# Shaping a minibinder for an OmpA-like domain

The target is an OmpA-like domain-containing protein from Burkholderiales: MHAQTHTLLTREQQLHASGECDDDGRPLARQVFFEPDNWLVPESYDDLLAAHAAWLADRPEQRVLVSGHSYGTGSHRFFWLMGDRRAMAVRSALIKAGAGCKQVLIQSRGAARPLIELAGEEVAQYRRRVTLDYLDARIETTPPVPPEGSAAWWRSVFGSGGKARLPADRPATQAG

The starting design is a 67-residue minibinder: MLTLEEFKALYTEEQLHVLYRAYYDYRFYNDASSKEGVEWAMEEFGVEYDDLREFVKAYDPYLFEDE

Predicted complex (target, then binder):
């Protein structure tokens, strides 16, 4: 288990470093790794994301699902938001580099449950990541929106952070 | 109208991200204009239109459409 996980992480790092692409010019590396508690895309990924964006720009019917992940103990809400921020950051980088804004779908997977034997910094980096998954154009699905991504959930998160706004300006509503 | 800095100071980073993400999802899944997205989010979250417009434009200028 640990040896296979280390090998997969090493392979993804090798694909990133080599810049290897398939026959159509699409990069084989599909993951962006992040520092702890950080959602800024490391500059070392600029060329990789530009290559993905160029491939997408030539193919307007193609779409990619960008999934954000986090690692740690704590609330599901906090780690979902971290994953979502990471996914949005990678989406923004792809669009800046030329991908169409509607080609890039995002989701957050929050803190993935670690495998029982996953430990150490090498394994932790595996969890702090964004993945790019290209979608089959004939089988198009929008990723399910978990309750944490619904409008009601967002309003709840927005209201729970404390208010520094002026006194309530909204119309009073009687409970019915 | 608040400056962008003043607007952001009213909220936590979580609130700001949620505010933008709600705007993004409304626009993306409803094929809505930036104006429609800001109007929707203004009513959902009780924020001023001009403040919200400047915030979402700064957050992701590549998605933002001028009217």

All structures and binding effects here are computed rather than measured, and they may be mistaken.

The target site mixes charged residues (R77, D84, R91, K102) with nonpolar surface (M88, I95, L105, I106, W154, F158). The binder lays helix 2 across it, with helix 3 near target W154 and F158 and the tail near I95. Each variant is compared with the current lead, the best design so far, which at first is the starting design.

## The salt bridges and helix 3

Problem: How would you characterise the impact of R21->Q, in helix 2, on the bound state?

Solution: It is predicted to be destabilised. Binder R21 forms a salt bridge with target D84 and lies against I106 and W154. With glutamine, the binder has no reliable placement, plausibly because a shorter, neutral side chain cannot supply that charge pairing.

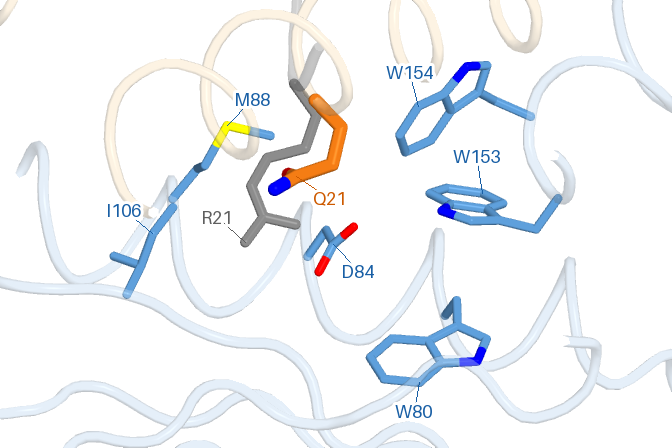
R21->Q near target D84, I106 and W154, with the old side chain gray, the new one orange and target residues blue. Each close-up shows one of several predicted models, with close polar atoms joined by dashes; a bond that most other predictions lack is treated as absent in the text.

Problem: You need a binder at least as good as the current lead. Does D60->E, in the tail loop, clear that bar?

Solution: No, it is expected to fall short. Binder D60 pairs with target R91, whereas the glutamate variant's position on the target is uncertain. The charge is unchanged, so the extra length may be the difficulty.

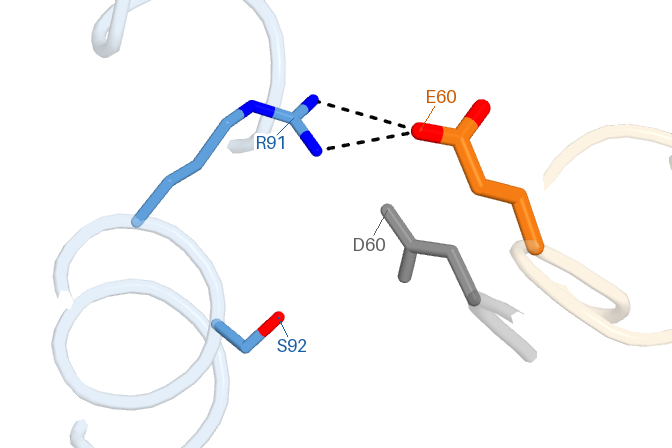
D60->E near target R91 and S92.

Problem: Does F45->I, in helix 3, gain or lose affinity for the target?

Solution: Neither; predicted affinity is about the same. Binder F45 rests on target W154, R155 and F158, while the smaller isoleucine reaches only F158. The binder shifts, bringing its W40 against W154 and its V18 against W153 and F158, which may compensate. The lead keeps F45.

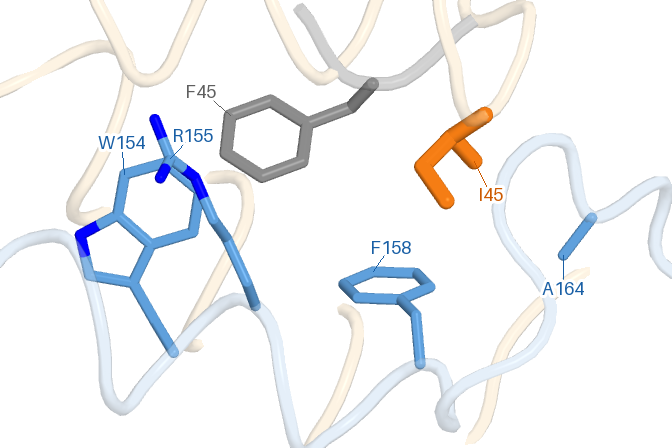
F45->I near target W154, R155 and F158.

## The tail and the body of helix 2

Problem: Does E65->R, in the tail, weaken or strengthen the association?

Solution: It strengthens the modelled association greatly. Binder E65 has no lasting target contact, but arginine lies against target I95, a use for its long aliphatic stem. Nearby, binder D60 trades its R91 salt bridge for a hydrogen bond to S92, and the L63 backbone bonds to R91. A better-seated tail may explain the gain. This variant becomes the current lead.

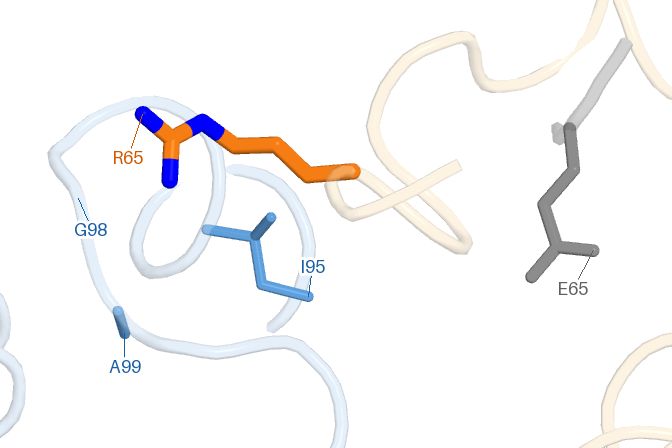
E65->R near target I95, G98 and A99, with the old binder overlaid on the new pose.

Problem: What does Y20->W, in helix 2, do to the bound state?

Solution: The prediction is a strong destabilisation. Both rings touch target M88, and binder Y62 loses its contact with I95. The larger ring may disturb the tail in this particular lead, though that small difference hardly explains so large a drop.

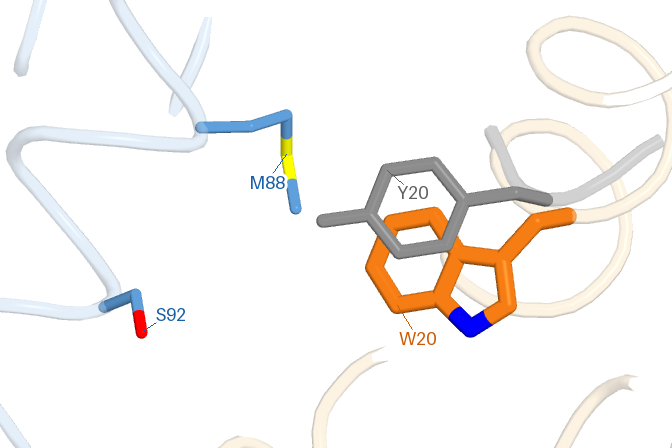
Y20->W near target M88 and S92.

Problem: Is A22->V/L63->F, changing helix 2 and the tail, at least as good as the current lead?

Solution: No, its predicted binding falls short. Valine touches target W154 as alanine does. The backbone of binder L63 hydrogen-bonds to target R91, whereas F63 loses that bond and only grazes C101. The binder also shifts, taking its Y11 and Q15 off target F158. The tail change is a suspect, but the two mutations are not separated here.

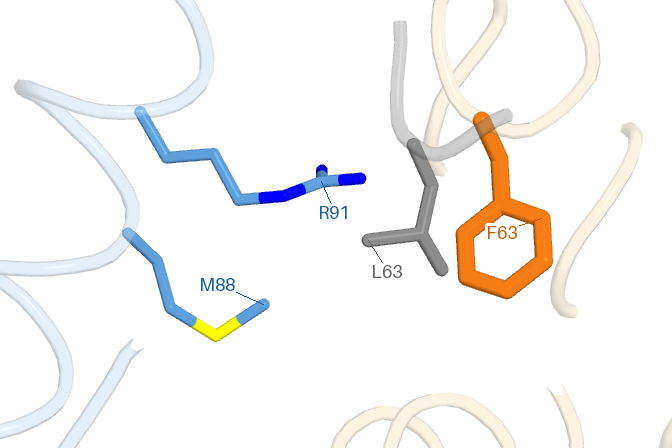
L63->F near target M88 and R91.

Problem: Does F28->M, in helix 2, gain or lose affinity?

Solution: It loses predicted affinity. The flexible methionine meets target K102 and L105 just as the ring does, so the visible cost lies elsewhere. Binder D60 returns to its R91 salt bridge, and the tail contacts that arrived with R65 disappear, which may account for the loss.

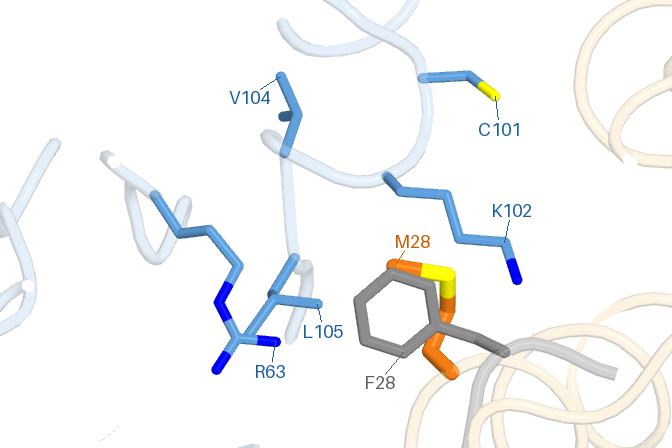
F28->M near target K102, V104 and L105.

Problem: Does R27->Y, in helix 2, weaken or strengthen the association?

Solution: It weakens it in the model. Neither side chain makes a persistent target contact, so the effect is presumably indirect. The binder moves, and its Y11 and Q15 leave target F158 while its E14 arrives there. These exchanges give no clear cause.

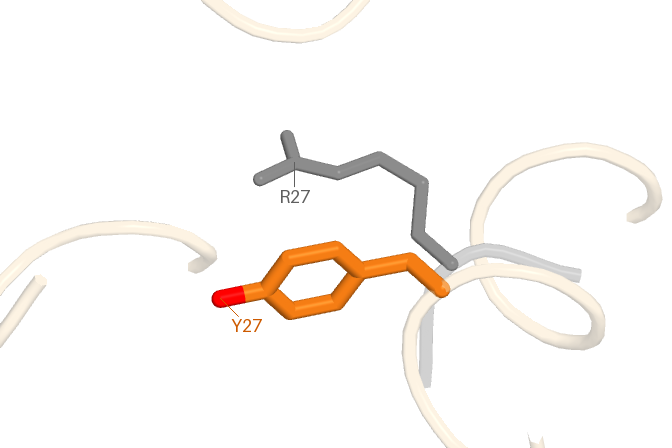
R27->Y, with no target residue close enough to draw.

## Helix 2 and the connecting loops

Problem: How does E48->L, in the loop after helix 3, affect the bound state?

Solution: It is predicted to be greatly destabilised. Neither residue engages the target steadily, and the contacts offer no explanation. Replacing a charge with a greasy side chain might unsettle the binder's own loop.

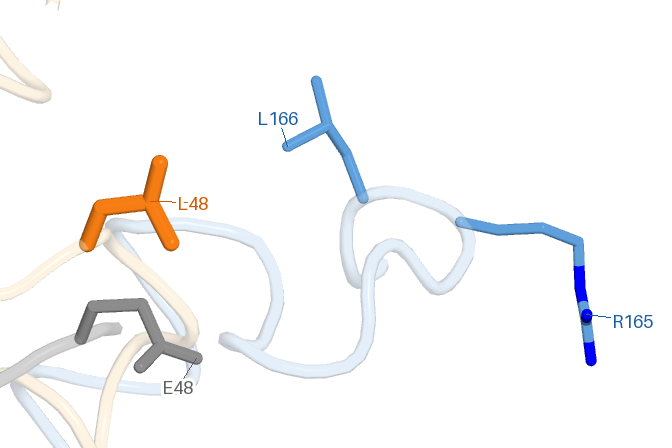
E48->L near target R165 and L166.

Problem: Does V18->E/D31->Q, changing helix 2 and the loop after it, at least match the current lead?

Solution: No, it is expected to fall far short. Binder V18 nestles against target W154, V157 and F158, and binder D31 forms a salt bridge with K102. The variant finds no dependable binding arrangement. It puts a charge at a nonpolar patch and removes one from an ion pair, and either or both could be responsible.

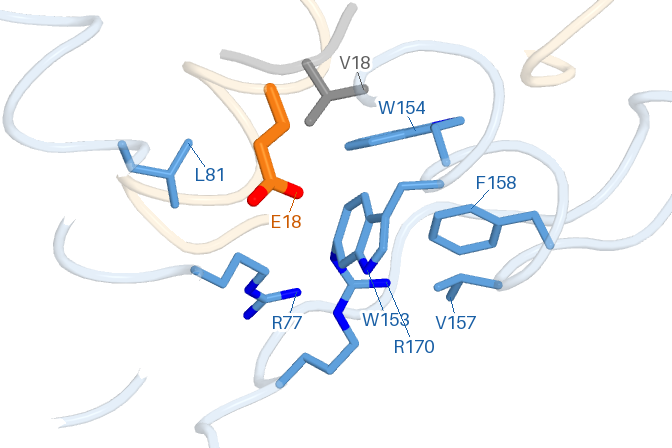
V18->E near target W154, V157 and F158.

Problem: Does R21->M gain or lose affinity relative to the current lead?

Solution: It loses computed affinity. Binder R21 touches target M88, I106 and W154 and pairs with D84. In a shifted complex, methionine keeps W154 and reaches S108 but gives up the rest. It seems to imitate arginine's stem without replacing its charged tip.

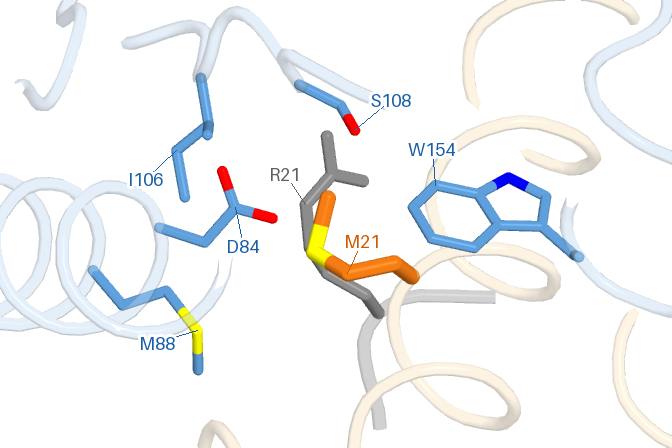
R21->M near target D84, I106, S108 and W154.

Problem: Does A22->V/F28->M, both in helix 2, weaken or strengthen the association?

Solution: It strengthens the predicted association. Binder V22 keeps alanine's contact with target W154, while M28 touches C101 and K102 instead of K102 and L105. The binder shifts, and its R21 and Y24 gain hydrogen bonds to the target backbone at I106 and V104.

F28->M alone does worse on this same lead, so valine helps in methionine's company, perhaps by reseating the helix. Valine is not tested alone. Both mutations enter the current lead.

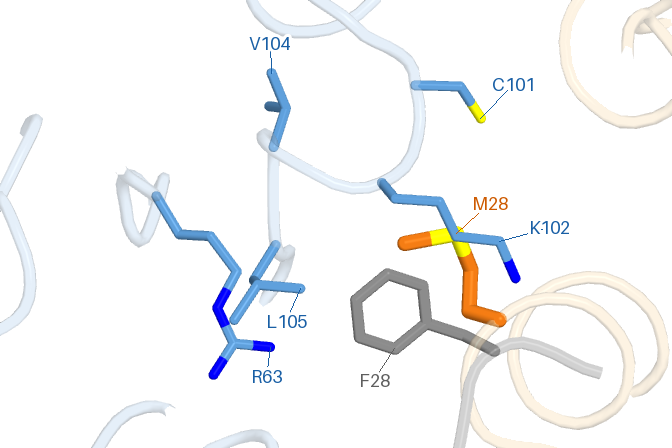
F28->M near target C101, K102 and L105.

Problem: How would you describe the effect of R21->L on the bound state?

Solution: The model shows a large destabilisation. Binder R21 now bonds to both target D84 and the I106 backbone while leaning on W154. Leucine's side chain can make neither polar interaction, and the variant cannot be placed with confidence. As with glutamine and methionine, the missing long, positive side chain is the likely cause.

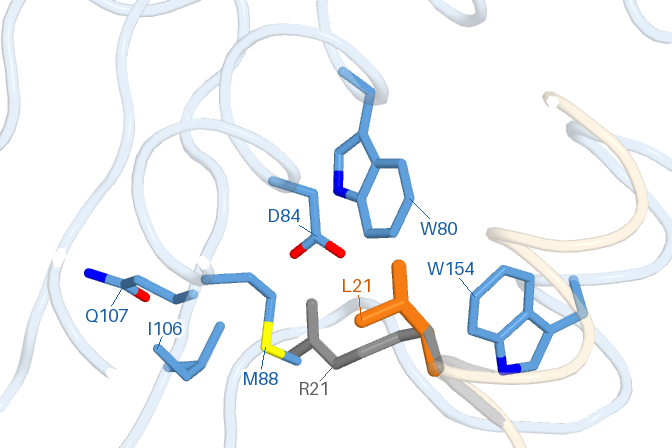
R21->L near target D84, I106 and W154, with the variant overlaid on the earlier design's pose.

## Helices 1 and 2

Problem: Does A9->E, in helix 1, bind at least as well as the current lead?

Solution: Yes, it is predicted to surpass it by a wide margin. Neither residue at position 9 holds a target contact. Elsewhere, binder E14 meets target F158, H17 meets M88 and the E13 backbone bonds to R85, while R21 and Y24 lose their bonds to the I106 and V104 backbones. The benefit appears indirect, and the contacts leave its origin unclear. E9 joins the current lead.

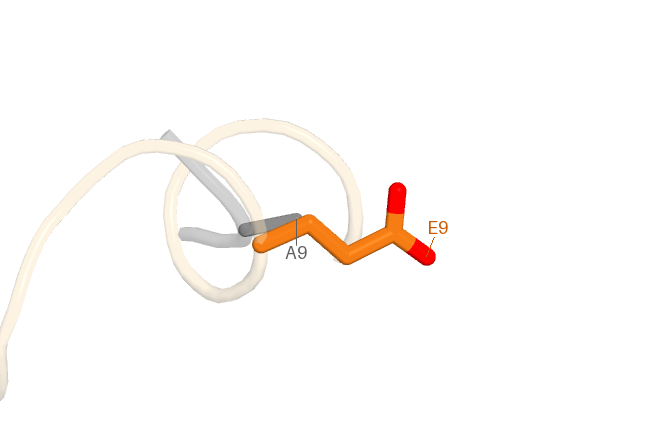
A9->E, with the old binder overlaid on the new pose and no target residue close enough to draw.

Problem: Does Y20->W/R27->Y, both in helix 2, gain or lose affinity?

Solution: Neither; modelled affinity is roughly conserved. Binder W20 adds target I106 to tyrosine's M88 contact. Y27 keeps the backbone hydrogen bond that R27 now makes to target K102, and also lies against C101 and K102. Lost contacts, including binder E14 with target F158 and Y24 with M88, may offset these gains.

Each mutation does worse singly on an earlier lead, so the pairing or the changed background matters. Neither is kept.

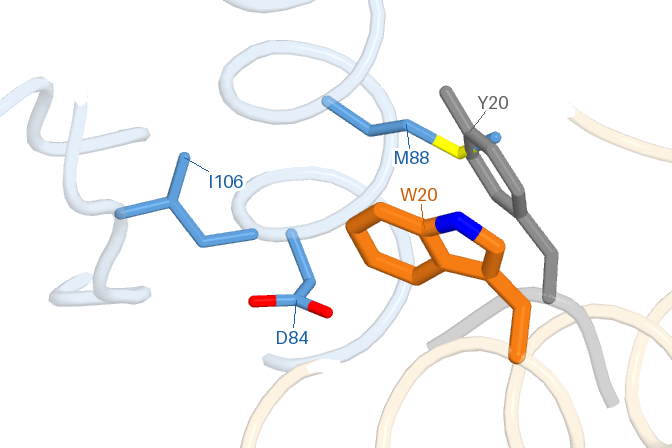
Y20->W near target D84, M88 and I106.

## The interface as a whole

The best design carries A9->E/A22->V/F28->M/E65->R. It has a confidently modelled interface and is predicted to bind far better than the start.

Its sequence is: MLTLEEFKELYTEEQLHVLYRVYYDYRMYNDASSKEGVEWAMEEFGVEYDDLREFVKAYDPYLFRDE

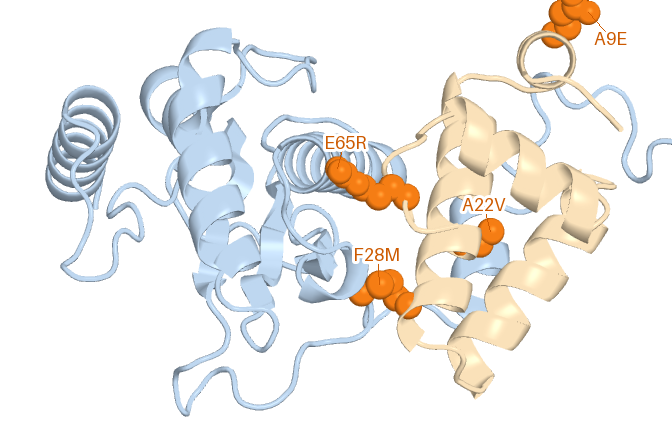
The final complex, with the target pale blue, the binder pale orange and side chains that differ from the start as orange spheres.

The predictions favor a binder centred on R21, whose charge pairs with target D84 while its stem lies by I106 and W154. Binder H17 also bonds to D84, and E14 pairs with target R77. Nonpolar V18, V22 and W40 cover the target patch around W154 and F158, while Y20 and Y24 cover M88. Methionine at binder position 28, beside target K102 and L105, is favored in combination with V22.

In the tail, the predictions favor a short aspartate at 60 near target R91 and S92, and arginine at 65 against I95. Glutamates at binder positions 9 and 48 are preferred despite making no steady target contact, while position 45 tolerates isoleucine in the starting design.

They argue against neutral replacements for R21, lengthening D60 and making position 48 leucine. A charge at 18 and a ring at 63 also look risky, though each is tested only alongside another mutation. Larger or new aromatic rings at 20 and 27 bring no predicted gain, even when they add contacts.